# Designing a minibinder against a Flavobacteriaceae glycosyltransferase

A phenylalanine sits beside an isoleucine on a helix of our target, a glycosyltransferase family 1 protein from Flavobacteriaceae. Two glutamates lie further along that helix, with a strand and loops nearby.

Target sequence, possibly a single domain: MKLINHHTCYSGGAEGADSYFEFFAEKFNVSVVAYSYKTKHHTSENKHELTDDEFKEGVENVMKANEVLKRSKINQYLKFLSRNWFQVKNADEIYAVSSLKTVSEKLQVKGGTAWAVQMAINSNKKIFVYNQDVAQWFYWDFQHQNFIELKYQPKITSHHFAGIGTRNINIFGINAIEELFKNTFE

Starting binder: DRLARRFLSALARGDVRELDKLLKSVARSGHVAKYRKEFRRRFEAGNGSPALFRAVERAFERLEEQQ

Co-folded model of the target and the binder:
Amino acid sequence: MKLINHHTCYSGGAEGADSYFEFFAEKFNVSVVAYSYKTKHHTSENKHELTDDEFKEGVENVMKANEVLKRSKINQYLKFLSRNWFQVKNADEIYAVSSLKTVSEKLQVKGGTAWAVQMAINSNKKIFVYNQDVAQWFYWDFQHQNFIELKYQPKITSHHFAGIGTRNINIFGINAIEELFKNTFE
Amino acid sequence: DRLARRFLSALARGDVRELDKLLKSVARSGHVAKYRKEFRRRFEAGNGSPALFRAVERAFERLEEQQ
Repeated sequence: MKLINHHTCYSGGAEGADSYFEFFAEKFNVSVVAYSYKTKHHTSENKHELTDDEFKEGVENVMKANEVLKRSKINQYLKFLSRNWFQVKNADEIYAVSSLKTVSEKLQVKGGTAWAVQMAINSNKKIFVYNQDVAQWFYWDFQHQNFIELKYQPKITSHHFAGIGTRNINIFGINAIEELFKNTFE
Repeated sequence: DRLARRFLSALARGDVRELDKLLKSVARSGHVAKYRKEFRRRFEAGNGSPALFRAVERAFERLEEQQ
């Protein structure tokens, strides 16, 4: 068993889920990389500022995700959303804490986290979403193109994973992040 | 007693939003261990999802560690 493997948690540096992913990553000695682009509201100490070329790459992927989500007013969020692309790009596994809603008999992520999750779907990444409205993990099933309830607690199985999610995290969401790290690293 | 009944009712209905509110109220009270013991005692007499019960128990555990 290797004791010195370095895991990296890719974060957006925002409040809520991002902050708890960073907190538990640090508690369990997992490296954190937080992405930002021209913003004052970045709270992480381990920050990577996007170049203008990286921002442009991010925008392209956000727009591809929105071809599926078809949500309006995306332009006012491009700085936050384009940095999420680099979390997705550099991670093998995506862990999100948010909520799911039914759209046309399938489950879709609520809110701004939806774009990051859709970019992960578009990139064929392994995706887990904790639906904090029902206190339950779901995973994306590429065969059925839907979120399916996970009957067990997930573990992180890659050295490169992203932590994303809502700013309005509840107690069950916080505990889900903690249990994810405990399940993996204890 | 009244808070414990609200917990069990919310658990039986699968009302995660209400459970979250109740847990926050317990945290503000400073009496997490007391309410955790009462919740645990009454669950064996009540109805509800075992999975959701475990989620509430883990939430109590985390809150207790913080006091």

Every structure and binding change here is a computer prediction rather than an observation. Each variant is compared with the baseline, the best design so far. All replacements are in the 67-residue binder, and residues numbered above 100 belong to the target. The binder's second and fourth helices face that phenylalanine, Phe172.

## Lys24His/Arg62Ser/Glu65Arg

Q: Lys24 rests on Ile171. Arg62 touches Ile174 and Asn175 and forms a salt bridge with Glu178, while Glu65 sits near that same negative charge. How do these replacements alter recognition?

A: Predicted recognition is about unchanged, so the baseline stays. His24 still touches Ile171, Ser62 hydrogen-bonds to Glu178, and Arg65 takes over the salt bridge, though close to the positive Lys182. Gains and losses may cancel.

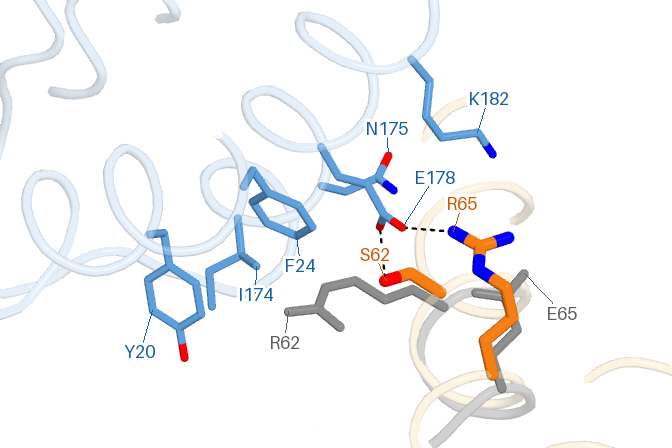
Arg62Ser and Glu65Arg near Glu178 and Lys182, with old side chains gray, new ones orange and target residues blue. Each close-up shows one of several predicted models, with close polar atoms joined by dashes; a bond that most other predictions lack is treated as absent in the text.

## Ala51Gln/Ala59Val/Glu65Arg

Q: Ala51 has no lasting contact, Ala59 grazes Ile171, Phe172 and Asn175, and Glu65 lies near Glu178. Good or bad for binding?

A: Good, by prediction, and all three enter the baseline. Gln51 hydrogen-bonds to Gln136, Val59 packs against the residues alanine only grazed, and Arg65 pairs with Glu178. Fuller packing, a new hydrogen bond and complementary charge may each help.

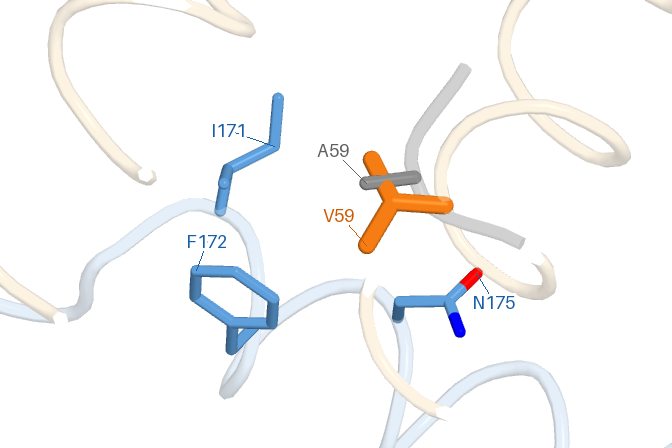
Ala59Val beside Ile171, Phe172 and Asn175.

## Gln51Ala/Ala55Asn/Gln67Glu

Q: Gln51 bonds to Gln136, Ala55 lies against Phe172, and Gln67 has no regular partner. If built, would this variant beat the baseline?

A: Probably not; it is predicted to fall short. Asn55 keeps the ring contact and bonds to the Ala135 backbone, but neither Ala51 nor Glu67 engages the target. Losing the Gln136 contact plausibly outweighs the gain.

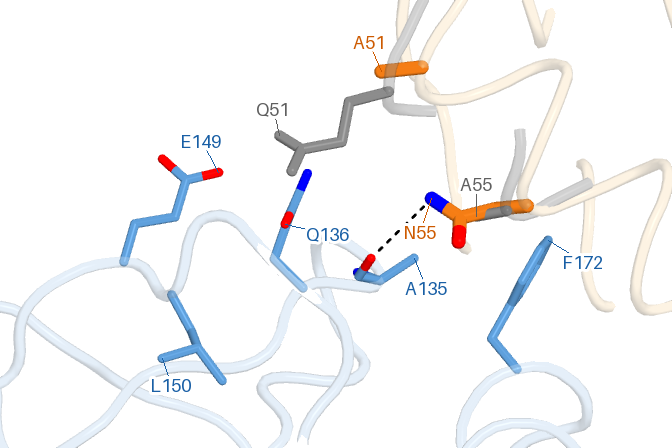
Ala55Asn and Gln51Ala near Ala135, Gln136 and Phe172.

## Gln51Ser/Val59Asn/Arg65Asp

Q: Gln51 holds Gln136, Val59 covers Ile171, Phe172 and Asn175, and Arg65 pairs with Glu178. Are the replacements favourable or unfavourable?

A: Strongly unfavourable in the model. Ser51 hardly reaches Gln136, Asn59 loses Phe172, and Asp65 has no stable partner. Three anchors weaken together, so we cannot single one out.

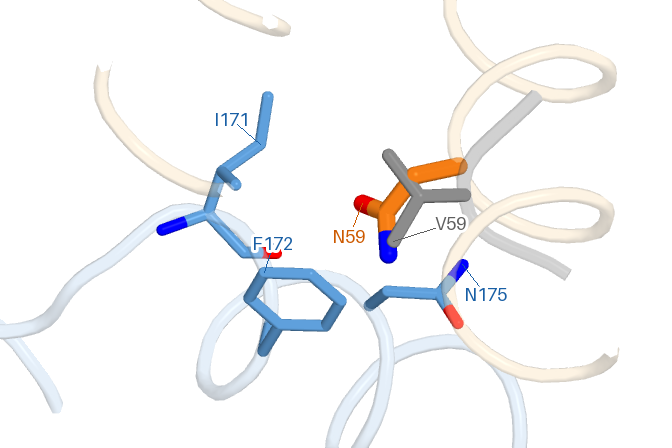
Val59Asn beside Ile171, Phe172 and Asn175.

## Gln51Met/Ala55Val/Arg58Asp

Q: Gln51 bonds to Gln136, Ala55 touches Phe172, and Arg58 brushes Gln153, Asn175 and Glu179. What happens to recognition?

A: Modelled recognition worsens sharply. Val55 still meets Phe172, but Met51 gives up the hydrogen bond and Asp58 brings a negative charge near Glu179. The lost bond and the repulsion are both likely costs.

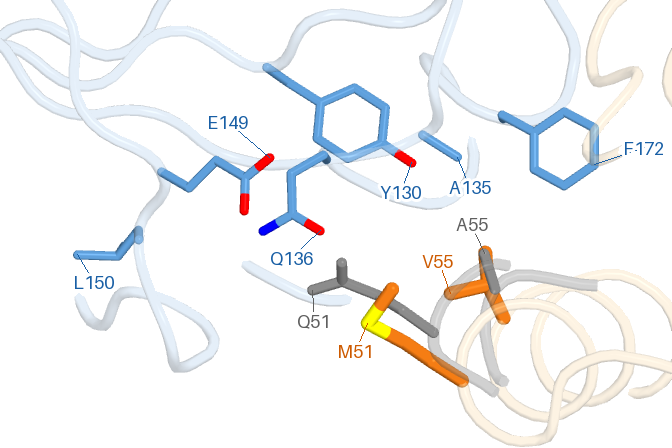
Ala55Val and Gln51Met near Gln136 and Phe172.

## Val16Ile/Leu19Gln/Arg62Asn

Q: Val16 nestles against Asp133, Val134 and Phe172, Leu19 against Phe172, and Arg62 against Asn175 and its salt-bridge partner Glu178. Is this good or bad for binding?

A: Very bad, the prediction says. The model cannot place this binder reliably, so there are no new contacts to read. A polar glutamine may suit the hydrophobic surroundings of Phe172 poorly.

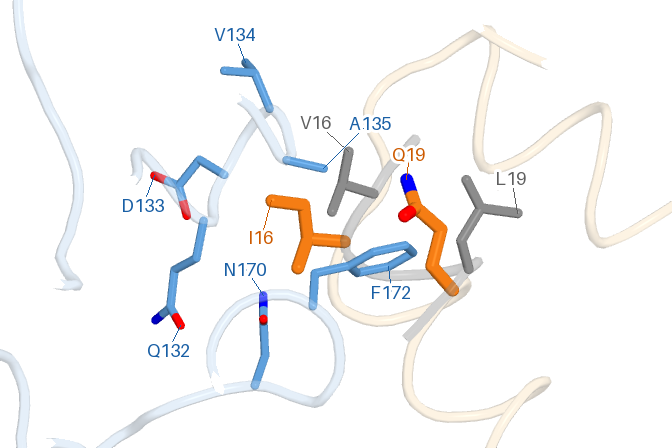
Val16Ile and Leu19Gln, overlaid on the baseline pose, near Asp133, Val134 and Phe172.

## Arg36His/Val56Ile/Arg62Ser

Q: Arg36, on the third helix, makes no persistent target contact. Val56 touches Phe172, and Arg62 meets Asn175 and Glu178. Would this variant outdo the baseline?

A: Most likely, yes; it is predicted to bind better, and all three replacements carry forward. Ile56 packs on Phe172, Ser62 hydrogen-bonds to Glu178, and Arg58 gains a backbone hydrogen bond with Asn175. His36 stays off the interface. Isoleucine may fill the space by the ring better, but its effect is not isolated, and Ser62 has also appeared in a neutral variant.

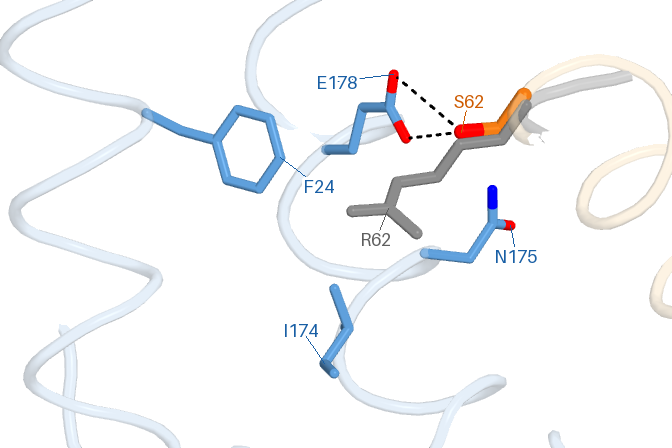
Arg62Ser near Asn175 and Glu178.

## Ile56Leu/Arg58Ser/Ser62Thr

Q: Ile56 touches Phe172, Arg58 spans Gln153, Asn175 and Glu179, and Ser62 bonds to Glu178. Favourable or unfavourable?

A: Unfavourable, as computed. Leu56 retains the ring and Ser58 bonds to Asn175 and Glu179, but Thr62 scarcely meets Glu178. Elsewhere, Val59 loses Phe172 and Lys24 loses Ile171, suggesting a subtly shifted fit.

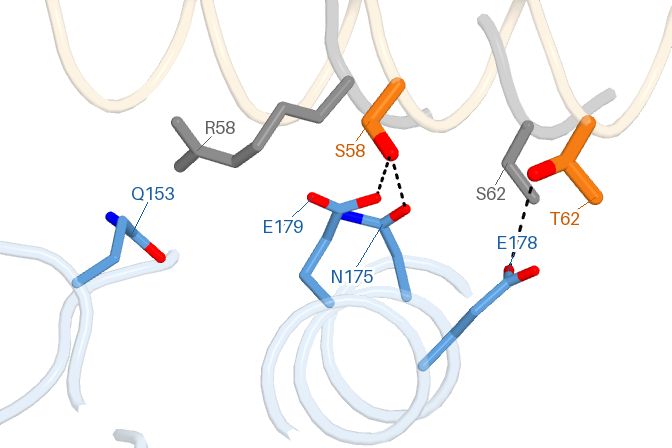
Arg58Ser and Ser62Thr near Asn175, Glu178 and Glu179.

## Leu19Asn/Asp20Glu/Arg58Leu

Q: Leu19 leans on Phe172. Asp20 touches Asn170 and bonds to the Ile171 backbone, while Arg58 reaches Gln153, Asn175 and Glu179. How does recognition respond?

A: It is predicted to become much worse. Glu20 preserves the backbone bond and Asn19 still touches the ring, but Leu58 keeps only Glu179, and Gln51 loses its hydrogen bonds. A polar group beside the ring and a greasy one beside a glutamate both look mismatched.

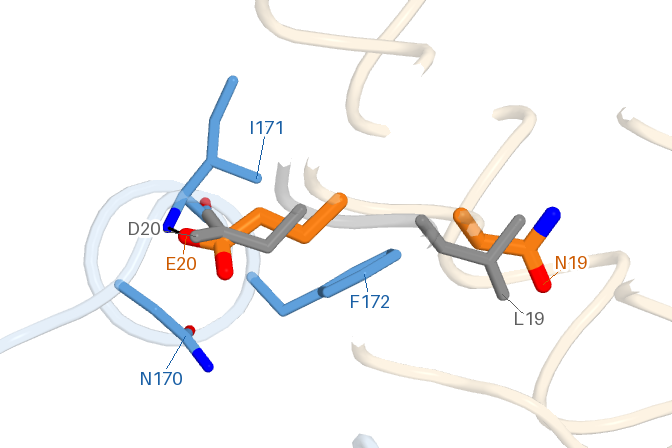
Asp20Glu and Leu19Asn beside Asn170, Ile171 and Phe172.

## Val16Ser/Lys24Val/Gln51Met

Q: Val16 contacts Asp133, Val134 and Phe172, and Lys24 contacts Ile171. In this baseline, Gln51 bonds to both Gln136 and the Ala135 backbone. Good or bad?

A: Very bad for predicted binding. Ser16 bonds to the Asp133 backbone but abandons Val134 and Phe172. Val24 only skims Ile171, and Met51 touches Gln136 without either bond. One new hydrogen bond apparently cannot repay these losses.

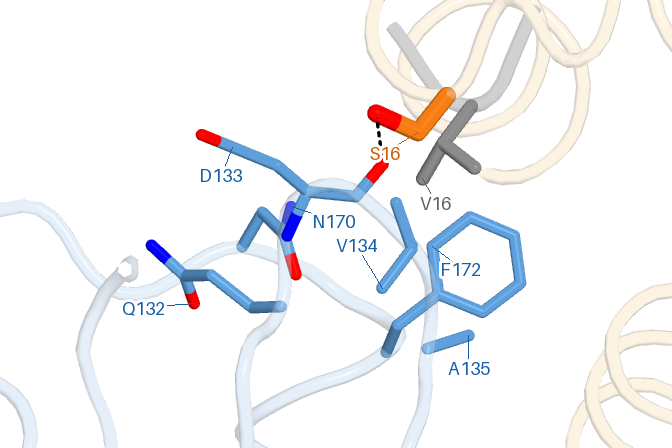
Val16Ser near Asp133, Val134 and Phe172.

## Gln51His/Ala55Ser/Ile56Phe

Q: Gln51 bonds to Ala135 and Gln136, while Ala55 and Ile56 flank Phe172. Would this variant bind more tightly than the baseline?

A: Probably not; the model puts it behind. His51 keeps both bonds and Ser55 still touches the ring, yet Phe56 makes little contact with it. Arg58 loses its Asn175 bond, and Arg65 loses a salt bridge it makes with Glu179 in the baseline. The bulky aromatic may fit awkwardly.

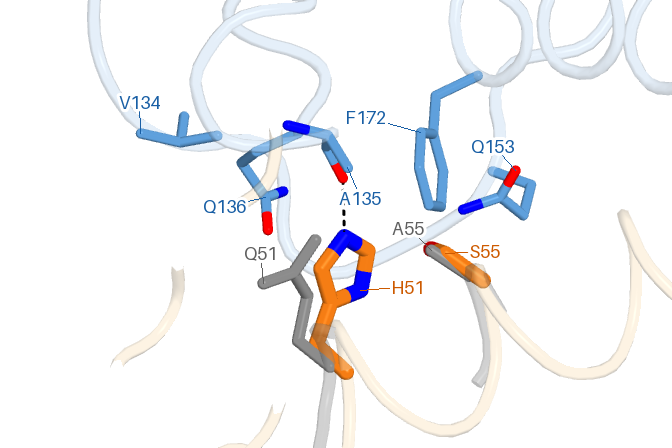
Gln51His and Ala55Ser near Ala135, Gln136 and Phe172.

## Leu19Phe/Asp20Asn/Val59Ile

Q: Leu19 meets Phe172, Asp20 bonds to the Ile171 backbone, and Val59 covers Ile171, Phe172 and Asn175. Is the change favourable?

A: It is computed to be highly unfavourable, and no trustworthy pose emerges. Two larger side chains might crowd Phe172. Asparagine might also accept the backbone hydrogen bond less well than a carboxylate, but both ideas are conjecture.

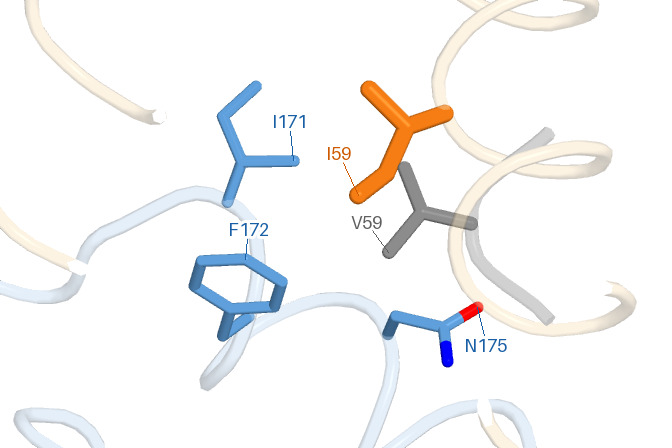
Val59Ile beside Ile171, Phe172 and Asn175.

## Val16Ile/Leu19Phe/Arg58Met

Q: Val16 touches Asp133, Val134 and Phe172, Leu19 shares that ring, and Arg58 meets Gln153, Asn175 and Glu179. What becomes of recognition?

A: Predicted recognition falls steeply. Ile16 and Phe19 keep the old partners, while Met58 loses Gln153 and Gln51 lets go of Gln136. These changes hardly explain so large a drop, though crowding or the missing positive charge may contribute.

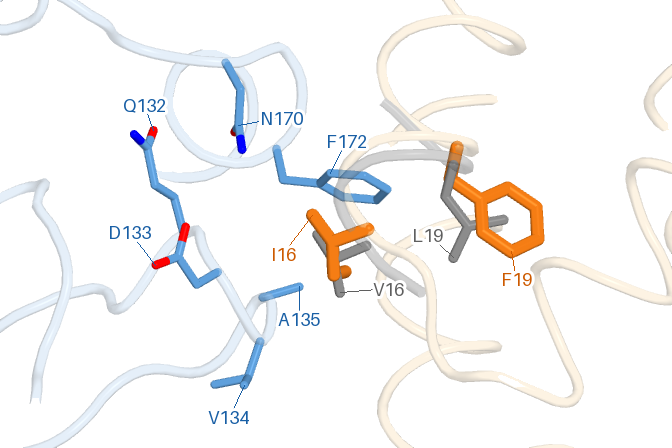
Val16Ile and Leu19Phe near Asp133, Val134 and Phe172.

## Asp20Val/Arg58Gln/Val59Met

Q: Asp20 bonds to the Ile171 backbone, Arg58 lies against Gln153 and Glu179, and Val59 sits on Ile171, Phe172 and Asn175. Does this help or harm binding?

A: It does great harm in the prediction, leaving the binder's position uncertain. Valine's side chain cannot hydrogen-bond, and methionine may be too long for position 59, but we have no dependable structure to check.

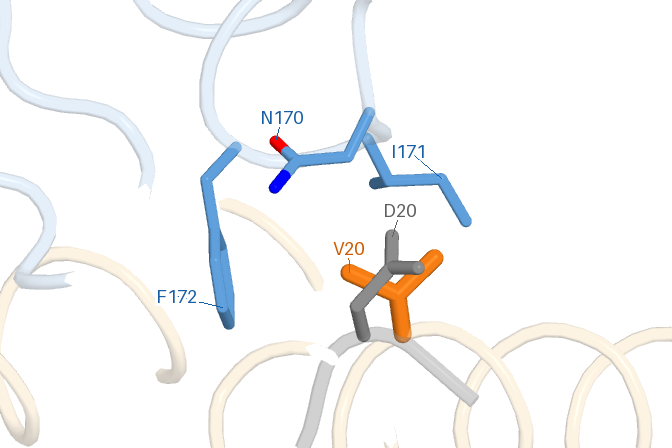
Asp20Val near Asn170, Ile171 and Phe172.

## Leu19Ile/Lys24Ile/Arg65Asn

Q: Leu19 touches Phe172, Lys24 touches Ile171, and Arg65 bridges Glu178 and Glu179. If made, would this variant overtake the baseline?

A: Probably not; weaker binding is expected. Ile19 stays on the ring, Ile24 makes only glancing contact, and Asn65 finds no steady partner. Losing both salt bridges is a plausible cause.

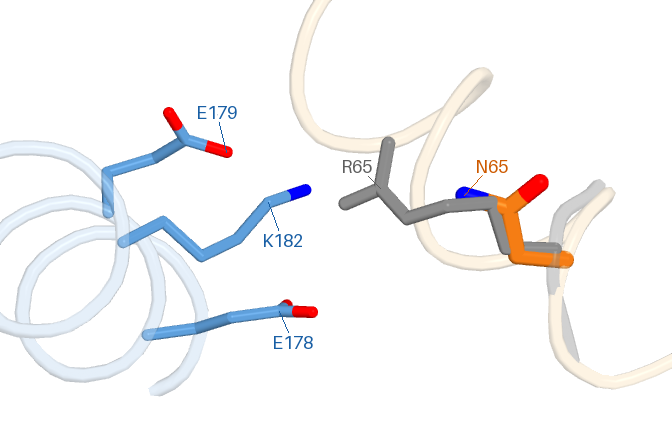
Arg65Asn near Glu178, Glu179 and Lys182.

## Ala55Gln/Ile56Leu/Arg58Thr

Q: Ala55 and Ile56 press on Phe172, and Arg58 contacts Gln153, Asn175 and Glu179. Favourable or unfavourable?

A: Unfavourable, according to the model. Gln55 adds bonds to Tyr130 and the Ala135 backbone, Leu56 keeps the ring, and Thr58 bonds to Asn175. However, Gln153 is released, Asp20 stops packing on Ile171, and Arg65 loses Glu179. The new bonds seem to come at the expense of the wider fit.

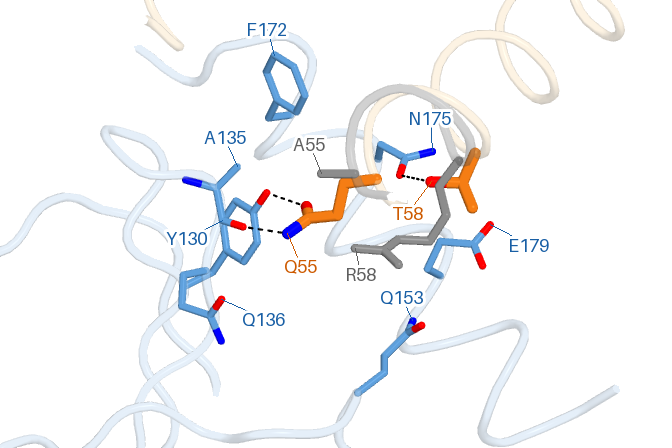
Ala55Gln and Arg58Thr near Tyr130, Ala135, Asn175 and Glu179.

## What this target wants

The best design carries Arg36His/Ala51Gln/Val56Ile/Ala59Val/Arg62Ser/Glu65Arg. It is predicted to bind far better than the start, with a confidently modelled interface.

Final binder: DRLARRFLSALARGDVRELDKLLKSVARSGHVAKYHKEFRRRFEAGNGSPQLFRAIERVFESLERQQ

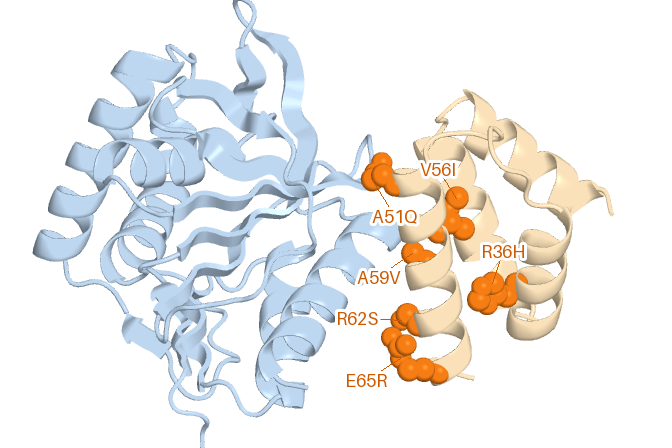
The final complex, with the target pale blue, the binder pale orange and side chains that differ from the start as orange spheres.

Because replacements come in threes, preferences at single positions are inferences. The predictions favour an aliphatic cradle around the target's Ile171 and Phe172, built from the binder's Val16, Leu19, Leu23, Ala55, Ile56, Val59 and Leu63, with Lys24 alongside.

Around it, they favour polar side chains with specific partners: Asp20 for the Ile171 backbone, Gln51 for Ala135 and Gln136, and Ser62 for Glu178. The target's acidic Glu178 and Glu179 appear to suit arginines at binder positions 58 and 65.

They argue against polar or aromatic replacements in the cradle, acidic residues facing those glutamates, and side chains at 20 or 51 that cannot hydrogen-bond. An added hydrogen bond seems a poor bargain when it disturbs the contacts around it.